Small side chains, prolines and scattered charge: how do you grip a site like this?

The target here is UPF0235 protein ENP46_02760 from Chloroflexota, and the site is awkward. Its middle is a run of alanines, a glycine, prolines and a valine, which offers a binder little to hold except shallow nonpolar surface and some exposed backbone. Around that sit several arginines and one glutamate, so a charge placed nearby can help or hurt depending on its neighbor. The binder is a 63-residue minibinder that meets the site with its helices 1 and 3.

Target sequence: MARFRVRVTPRAGRDALEGVHEGVLRVRVAAPPVAGAANEALVRLLARTLGVPRGAVRIVSGAAGRDKTVEVDDLDEAEVWRRLRLPPPTPPRAVNR
Starting binder: SDEERAQRVSSRYANRILALLREGRRDEALRAYRELRRWAEETGSPLAREVARWLLRRIEAAR

The two are predicted to dock like this:
């Protein structure tokens, strides 16, 4: 089981993981800025990205706000961060060449 | 305020409709969507209109 903090920005043009900033996963969702819609969009995006069933992803605090805590069943934190594969600003091409 | 009421009404409908869709109750979700759409039209709420459009897409995507 993994638990981590998320900050959600609604009304985005697309659903996207924007990266981690000071330990907080930043997420954009195309949903309108109401809790039911934004929360559903967040949970669906995370479940798809992590390759787990929707029911394995839960918002355990902050359901009404932009700052939330999420739990994911059946994955530890290391596996979560590995699967999220947030697009780095630069691929490691310069390191190998 | 009108914005706070629109937030509450839209959130309540979103929660209701999404739960109905998860239970396979698409016809009930569509009826609830029409209630929200009417409320949005009557009040002129841009937020409720936006939420209704998003929920309709969710309903149309469901089986």
């Amino acid at each position: 089981m993994a638990r981590f903090r998320v900050r959600v920005t609604p009304r985005a043009g697309r659903d996207a993981l924007e990266g981690v900033h000071e330990g907080v996963l930043r997420v954009r969702v195309a949903a309108p800025p109401v809790a039911g819609a934004a929360n559903e969009a967040l949970v669906r995006l995370l479940a798809r990205t992590l390759g787990v069933p929707r029911g394995a992803v839960r918002i355990v605090s902050g359901a009404a706000g932009r700052d939330k805590t999420v739990e994911v069943d059946d994955l530890d934190e290391a596996e979560v961060w590995r699967r999220l594969r947030l697009p780095p600003p630069t691929p490691p091409r310069a390191v190998n060449r | 305020s009108d914005e706070e009421r629109a937030q509450r009404v839209s959130s309540r409908y979103a929660n209701r409709i999404l739960a109905l869709l998860r239970e396979g109750r698409r016809d009930e979700a569509l009826r609830a969507y029409r209630e929200l759409r009417r409320w949005a039209e009557e009040t002129g709420s841009p937020l409720a209109r936006e939420v209704a459009r998003w929920l309709l897409r969710r309903i149309e995507a469901a089986r």

Everything below, poses and outcomes alike, comes from computed interface predictions; nothing has been measured in a lab. Each design is compared with the parent, meaning the best design so far.

The first design is Q7->V/R22->L, both on helix 1. In the parent, Q7 hydrogen-bonds to the backbone of the target's P33, while R22 salt-bridges to the target's E40 and lies against R54, a like charge. The pair renders the binder more potent at binding the target, by prediction, so it becomes the parent. V7 only grazes the target's V34, and L22 has no lasting contact. Relief of the R22/R54 repulsion may contribute, but the two swaps aren't separated.

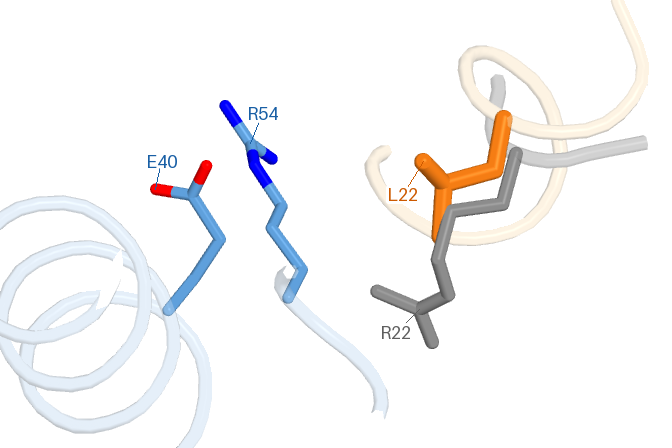
Close-up of R22->L, with the old side chain in gray, the new one in orange and the target's E40 and R54 in blue. Throughout, dashed lines are the polar contacts of just the one model drawn; some don't hold up in repeat predictions, and the text doesn't count them.

Next is V7->W/S11->F, two aromatics on helix 1. V7 and S11 both make light contact with the target's V34, and S11 also brushes A35 and G36. Following V7->W/S11->F, predicted binding to the target is greatly reduced, and the parent stays. The model can't place this version reliably, so there are no contacts to read. Two large rings may simply be too bulky here, though which one matters more is unknown.

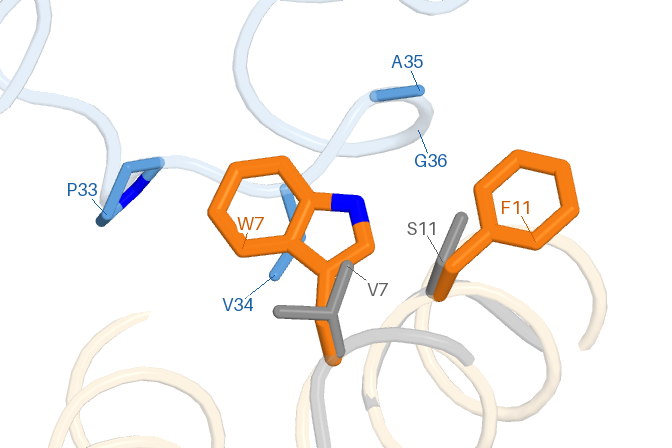
V7->W/S11->F laid onto the earlier design's pose, with the target's P33, V34, A35 and G36.

N15->M/R58->S touches both helices. N15, on helix 1, lightly meets the target's G36. R58, on helix 3, salt-bridges to the target's E40 while sitting near two like charges, R44 and R54. The pair seems to diminish predicted affinity severely, so the parent is kept. The pose is again unreliable. Serine can't replace arginine's charge, which may be part of it, but N15->M changes at the same time.

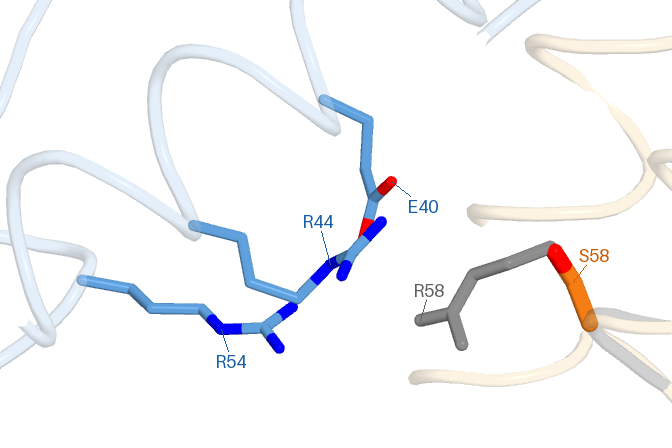
R58->S laid onto the earlier design's pose, with the target's E40, R44 and R54.

R58->K tests the same helix 3 position alone, keeping the positive charge that faces the target's E40. Status of R58->K: predicted affinity diminished versus the parent, which remains in place. K58 has only a light contact with E40 where R58 had a salt bridge. Charge alone doesn't seem to be enough; arginine's larger head group probably suits the spot better.

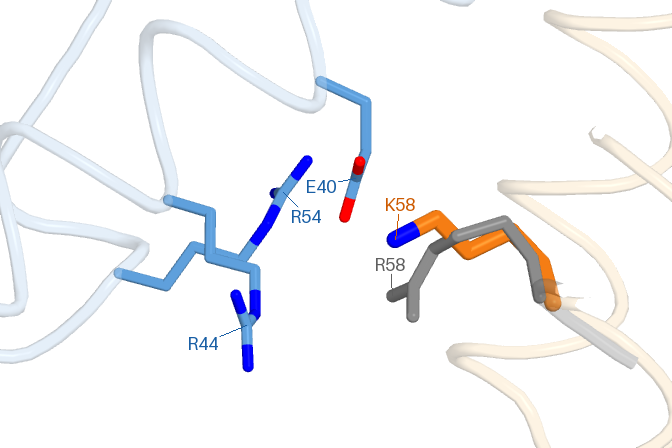
Close-up of R58->K, with the target's E40, R44 and R54.

A14->V is a small swap in the middle of helix 1, where A14 rests on the target's G36. The thing to know about A14->V is that it is predicted to strengthen the interaction with the target, and it becomes the new parent. V14 covers both G36 and A37, and R58 now also lies against the target's R44. The likely reason is the extra nonpolar surface against very small target residues.

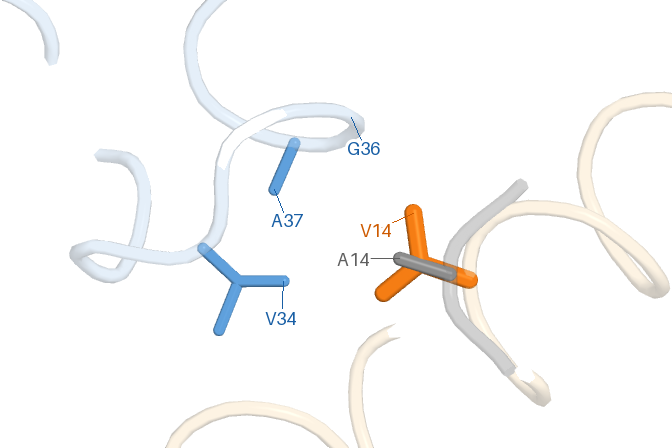
Close-up of A14->V, with the target's V34, G36 and A37.

V14->R/R58->K puts a long charged side chain on that same nonpolar patch of G36 and A37, and repeats the lysine in place of R58, the partner of the target's E40. The pair renders the binder far less potent at binding the target in the model, and it is dropped. No trustworthy pose comes out. R58->K was already unfavorable alone; a charge against G36 and A37 may well add to the harm, but V14->R isn't tested by itself.

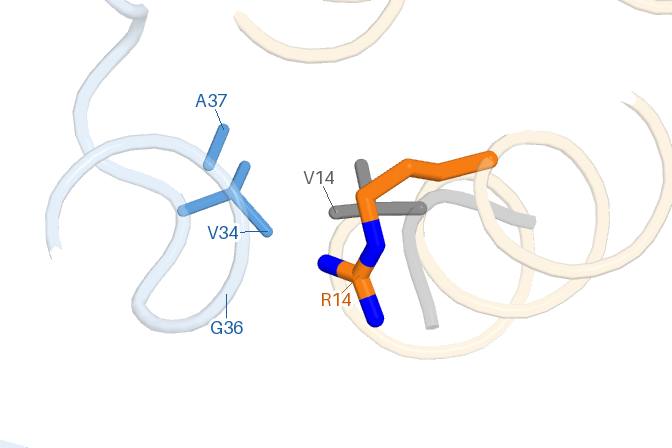
Close-up of V14->R, with the target's V34, G36 and A37.

E50->A is a single swap on helix 3. E50 salt-bridges to the target's R11 and also rests on P32. Following E50->A, predicted binding to the target is greatly reduced, and the parent stands. A50 keeps just a faint touch on P32. Losing the negative charge opposite R11 is the probable cause.

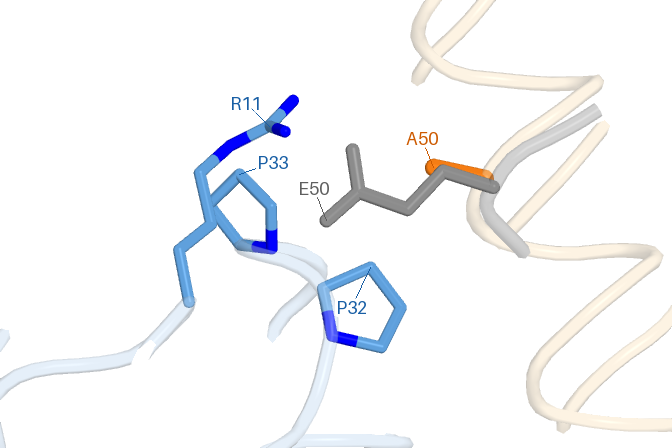
Close-up of E50->A, with the target's R11, P32 and P33.

V7->Q/V14->A returns two helix 1 positions to their starting residues. V7 has no lasting contact in this parent, and V14 covers the target's G36 and A37. The pair seems to diminish predicted affinity, so it isn't carried forward. Q7 regains its hydrogen bond to the backbone of P33, A14 still reaches G36 and A37, and L22 now leans on the target's R54. On contacts alone this looks fine, so they don't explain the drop.

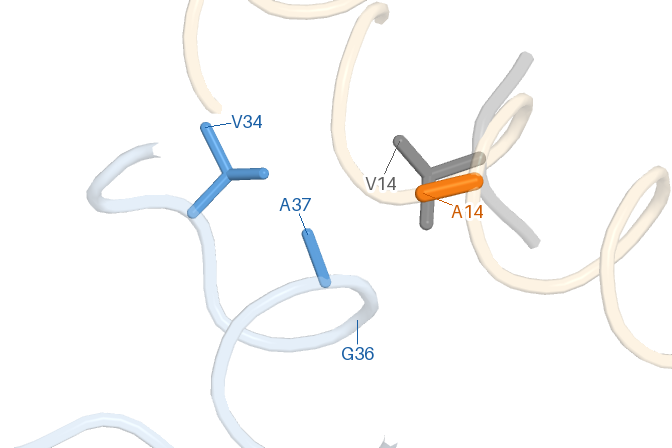
Close-up of V14->A, with the target's V34, G36 and A37.

V14->A/L18->F shrinks one helix 1 residue and enlarges another. V14 covers the target's G36 and A37; L18 lies against E40. Status of V14->A/L18->F: predicted affinity diminished versus the parent, which is retained. A14 keeps G36 only, F18 still meets E40, and S11 gains a hydrogen bond to the backbone of G36, but R58 loses its salt bridge with E40. The bulkier ring may be disturbing that charge pair.

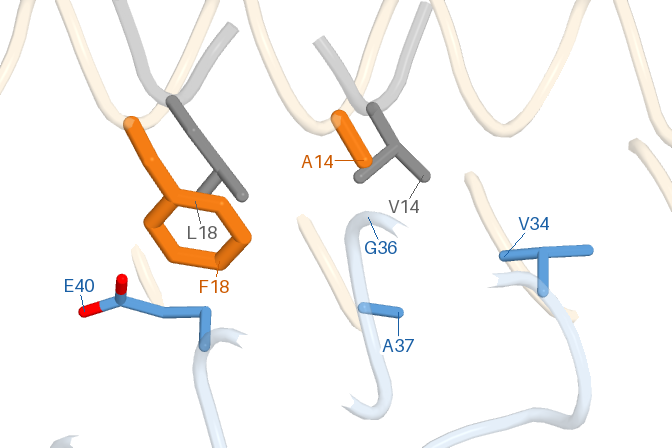
Close-up of V14->A/L18->F, with the target's V34, G36, A37 and E40.

L18->K/E50->I changes one residue on each helix: L18, resting on the target's E40, and E50, paired with R11 and touching P32. The thing to know about L18->K/E50->I is that it is predicted to weaken the interaction with the target badly, and the parent is unchanged. The pose can't be trusted. Isoleucine has no charge to offer R11, in line with E50->A, while the lysine's share is unresolved.

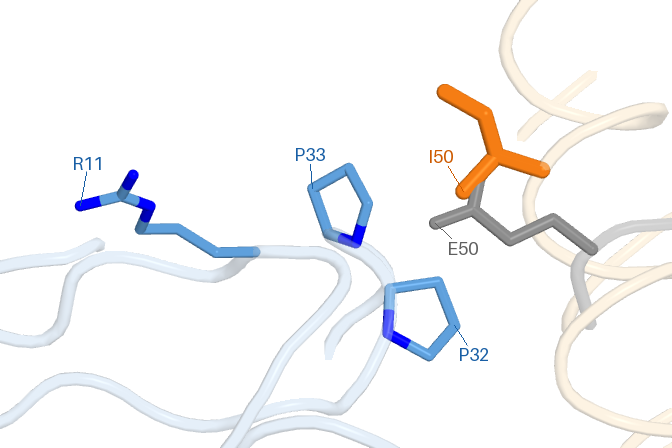
Close-up of E50->I, with the target's R11, P32 and P33.

S10->Q/R58->I pairs a polar swap on helix 1, where S10 skims the target's V34, with a nonpolar one at R58, which salt-bridges to E40 and lies along R44. It renders the binder much less potent at binding the target, going by the model, and is set aside. Q10 skims V34 just as before, and I58 still lies on R44, but the E40 salt bridge is gone. That lost charge is the likelier culprit, though the swaps come together.

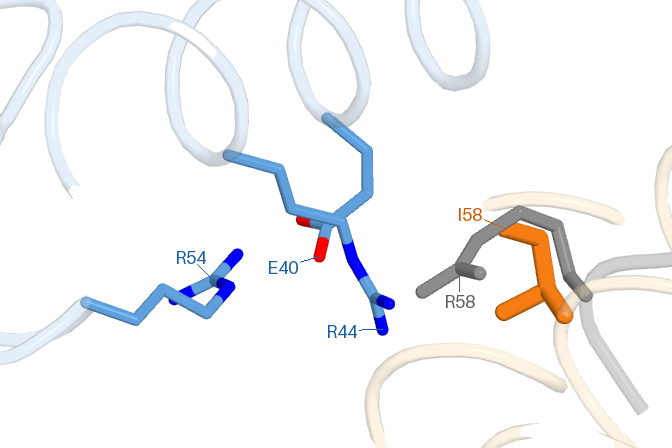
Close-up of R58->I, with the target's E40, R44 and R54.

L18->F now appears alone, again at the helix 1 residue that lies against the target's E40. Following L18->F, predicted binding to the target is greatly reduced, and the parent holds. F18 still meets E40, and W54 even gains a hydrogen bond to the backbone of the target's A30, but R58 once more loses its salt bridge with E40. As before, the ring's bulk near that pair is a reasonable suspect.

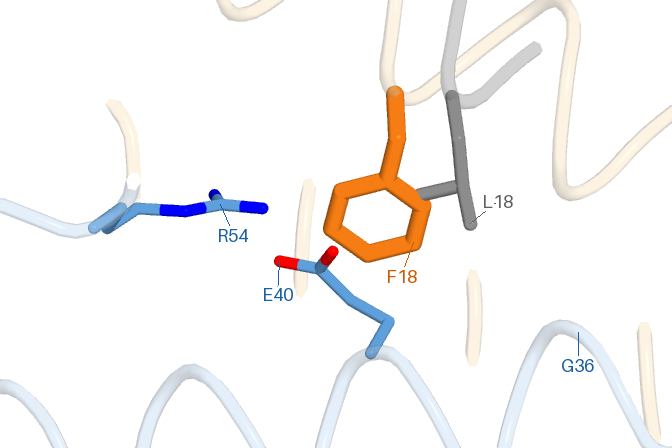
Close-up of L18->F, with the target's G36, E40 and R54.

W54->R replaces the big aromatic of helix 3, which covers the target's A31, P32, A37 and E40. The swap seems to diminish predicted affinity severely, so W54 stays. The model has no dependable pose to show. Arginine brings charge to a mostly nonpolar surface and gives up the broad ring, and either could account for it.

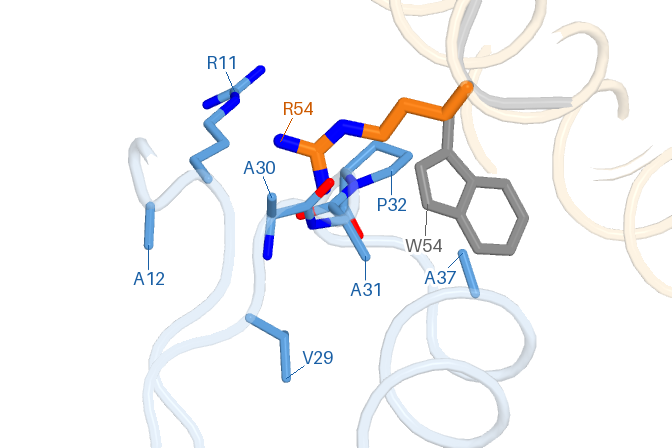
W54->R laid onto the earlier design's pose, with the target's R11, A12, V29, A30, A31, P32 and A37.

W54->L/R58->E keeps position 54 nonpolar but smaller, and flips the charge at 58, where arginine faces the target's E40 with R44 and R54 close by. Status of W54->L/R58->E: predicted affinity far below the parent's, so the parent remains. The pose is unreliable here too. A glutamate facing E40 should repel it, and leucine covers less than tryptophan, but the two effects can't be split.

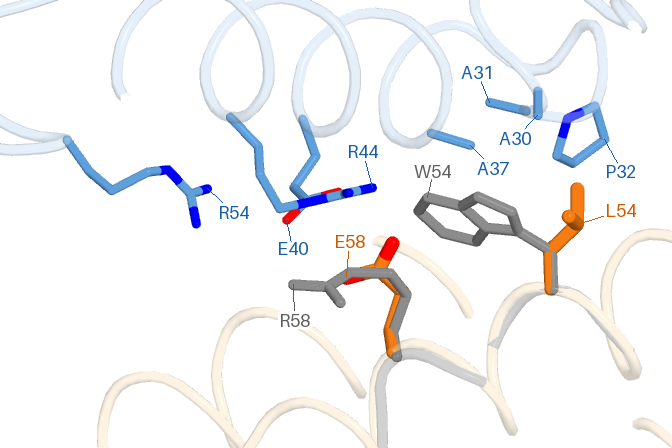
W54->L/R58->E laid onto the earlier design's pose, with the target's A30, A31, P32, A37, E40, R44 and R54.

S11->D/L22->R works on helix 1. S11 only skims the target's V34, and L22 has no lasting contact. The thing to know about S11->D/L22->R is that it is predicted to strengthen the interaction with the target, and it becomes the parent. D11 rests on V34 and hydrogen-bonds to the backbone of G36. R22 sits near the like-charged R54, and R58 gives up its contacts with E40 and R44. D11's new contacts are the plausible gain, though no design tests it without R22.

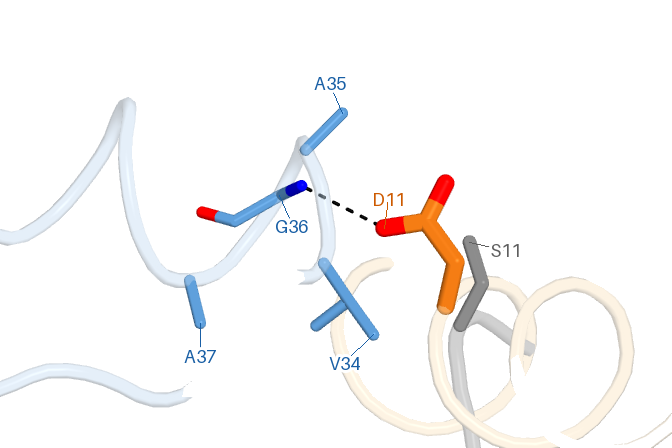
Close-up of S11->D, with the target's V34, A35, G36 and A37.

V14->H/V51->R swaps two valines, one per helix. V14 covers the target's G36 and A37; V51 covers P32 and V34. The pair renders the binder far less potent at binding the target, by prediction, and is not kept. No reliable pose is available. Polar or charged groups on nonpolar patches are a likely problem, but the blame can't be divided.

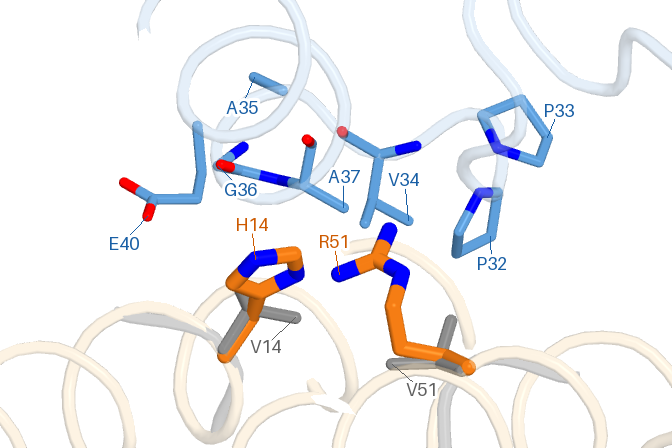
V14->H/V51->R laid onto the earlier design's pose, with the target's P32, P33, V34, A35, G36, A37 and E40.

V14->A/A19->G trims two helix 1 residues: V14, on the target's G36 and A37, and A19, which has no lasting contact. Following V14->A/A19->G, predicted binding to the target is about unaltered, and the parent is kept. A14 merely grazes A37, but D11 adds a hydrogen bond to the backbone of A35, and R22 now salt-bridges to E40 and lies on R54. Those gains may offset the lost valine contact.

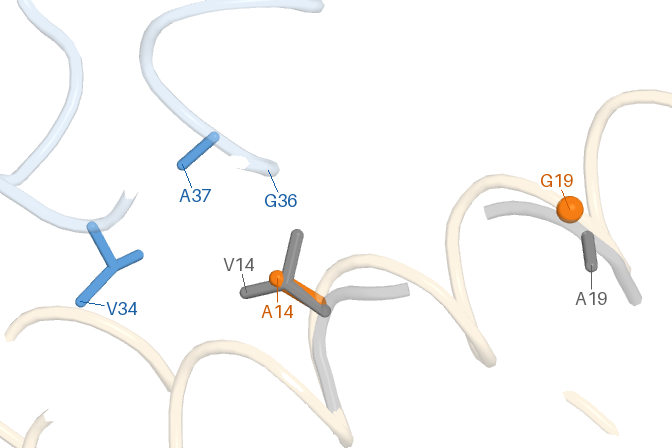
Close-up of V14->A/A19->G, with the target's V34, G36 and A37.

E50->L tries a larger nonpolar residue at the helix 3 position that pairs with the target's R11 and rests on P32. The swap seems to diminish predicted affinity severely, and E50 stays. L50 does rest on P32, but the salt bridge is lost. Greasy contact apparently doesn't make up for the missing charge.

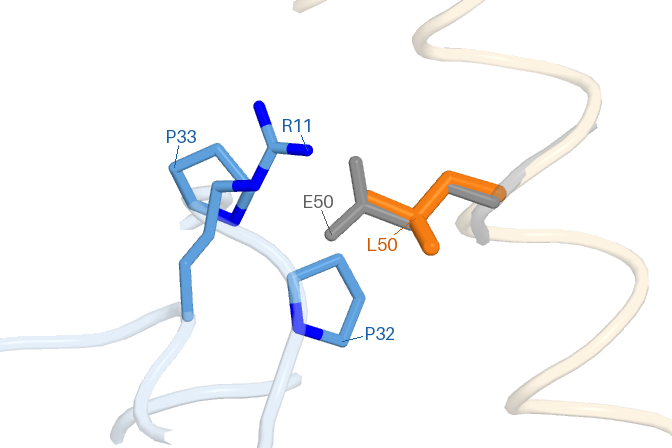
Close-up of E50->L, with the target's R11, P32 and P33.

That leaves the S11->D/L22->R design as the overall best, predicted to be far better than the start. Position 22 has returned to its original arginine, so the net changes are Q7->V, S11->D and A14->V.

Final binder: SDEERAVRVSDRYVNRILALLREGRRDEALRAYRELRRWAEETGSPLAREVARWLLRRIEAAR

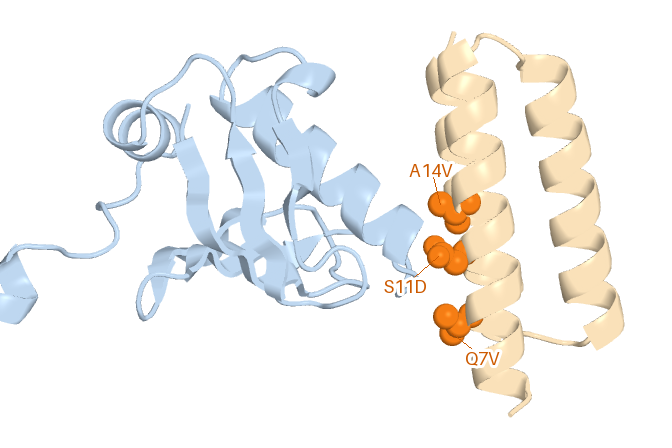
The whole final complex, target in pale blue and binder in pale orange, with the side chains that differ from the start shown as orange spheres.

So what does this target want from a binder? The firmest lesson is at position 50: the predictions favor a negative charge facing the target's R11, since alanine and leucine each fail alone and isoleucine fails in a pair. Position 54 favors a broad aromatic over the target's A31, P32 and A37; arginine fails there alone, leucine only in company. Position 18 favors leucine over phenylalanine, and lysine is unproven.

Position 58 favors arginine. Lysine alone is worse, and serine, isoleucine and glutamate all fare badly in pairs. Its salt bridge with E40 can't be the full story, because the best design does without it.

At position 14, valine beats alanine when swapped alone, but a later return to alanine, made alongside A19->G, costs about nothing. Treat it as a small nonpolar spot; arginine and histidine there appear only in losing pairs. Position 51 likewise seems to want a nonpolar residue against P32 and V34, and L47, resting on P33 and V34, is never varied. Aspartate at 11 and valine at 7 look useful but come only in pairs, and position 22 stays open, since leucine and arginine each arrive in an improved design.

In short, the predictions favor modest nonpolar side chains on the alanine, glycine and proline surface, one wide aromatic, and charges matched to their partners. They count against charge on the nonpolar patch, and against extra bulk at position 18.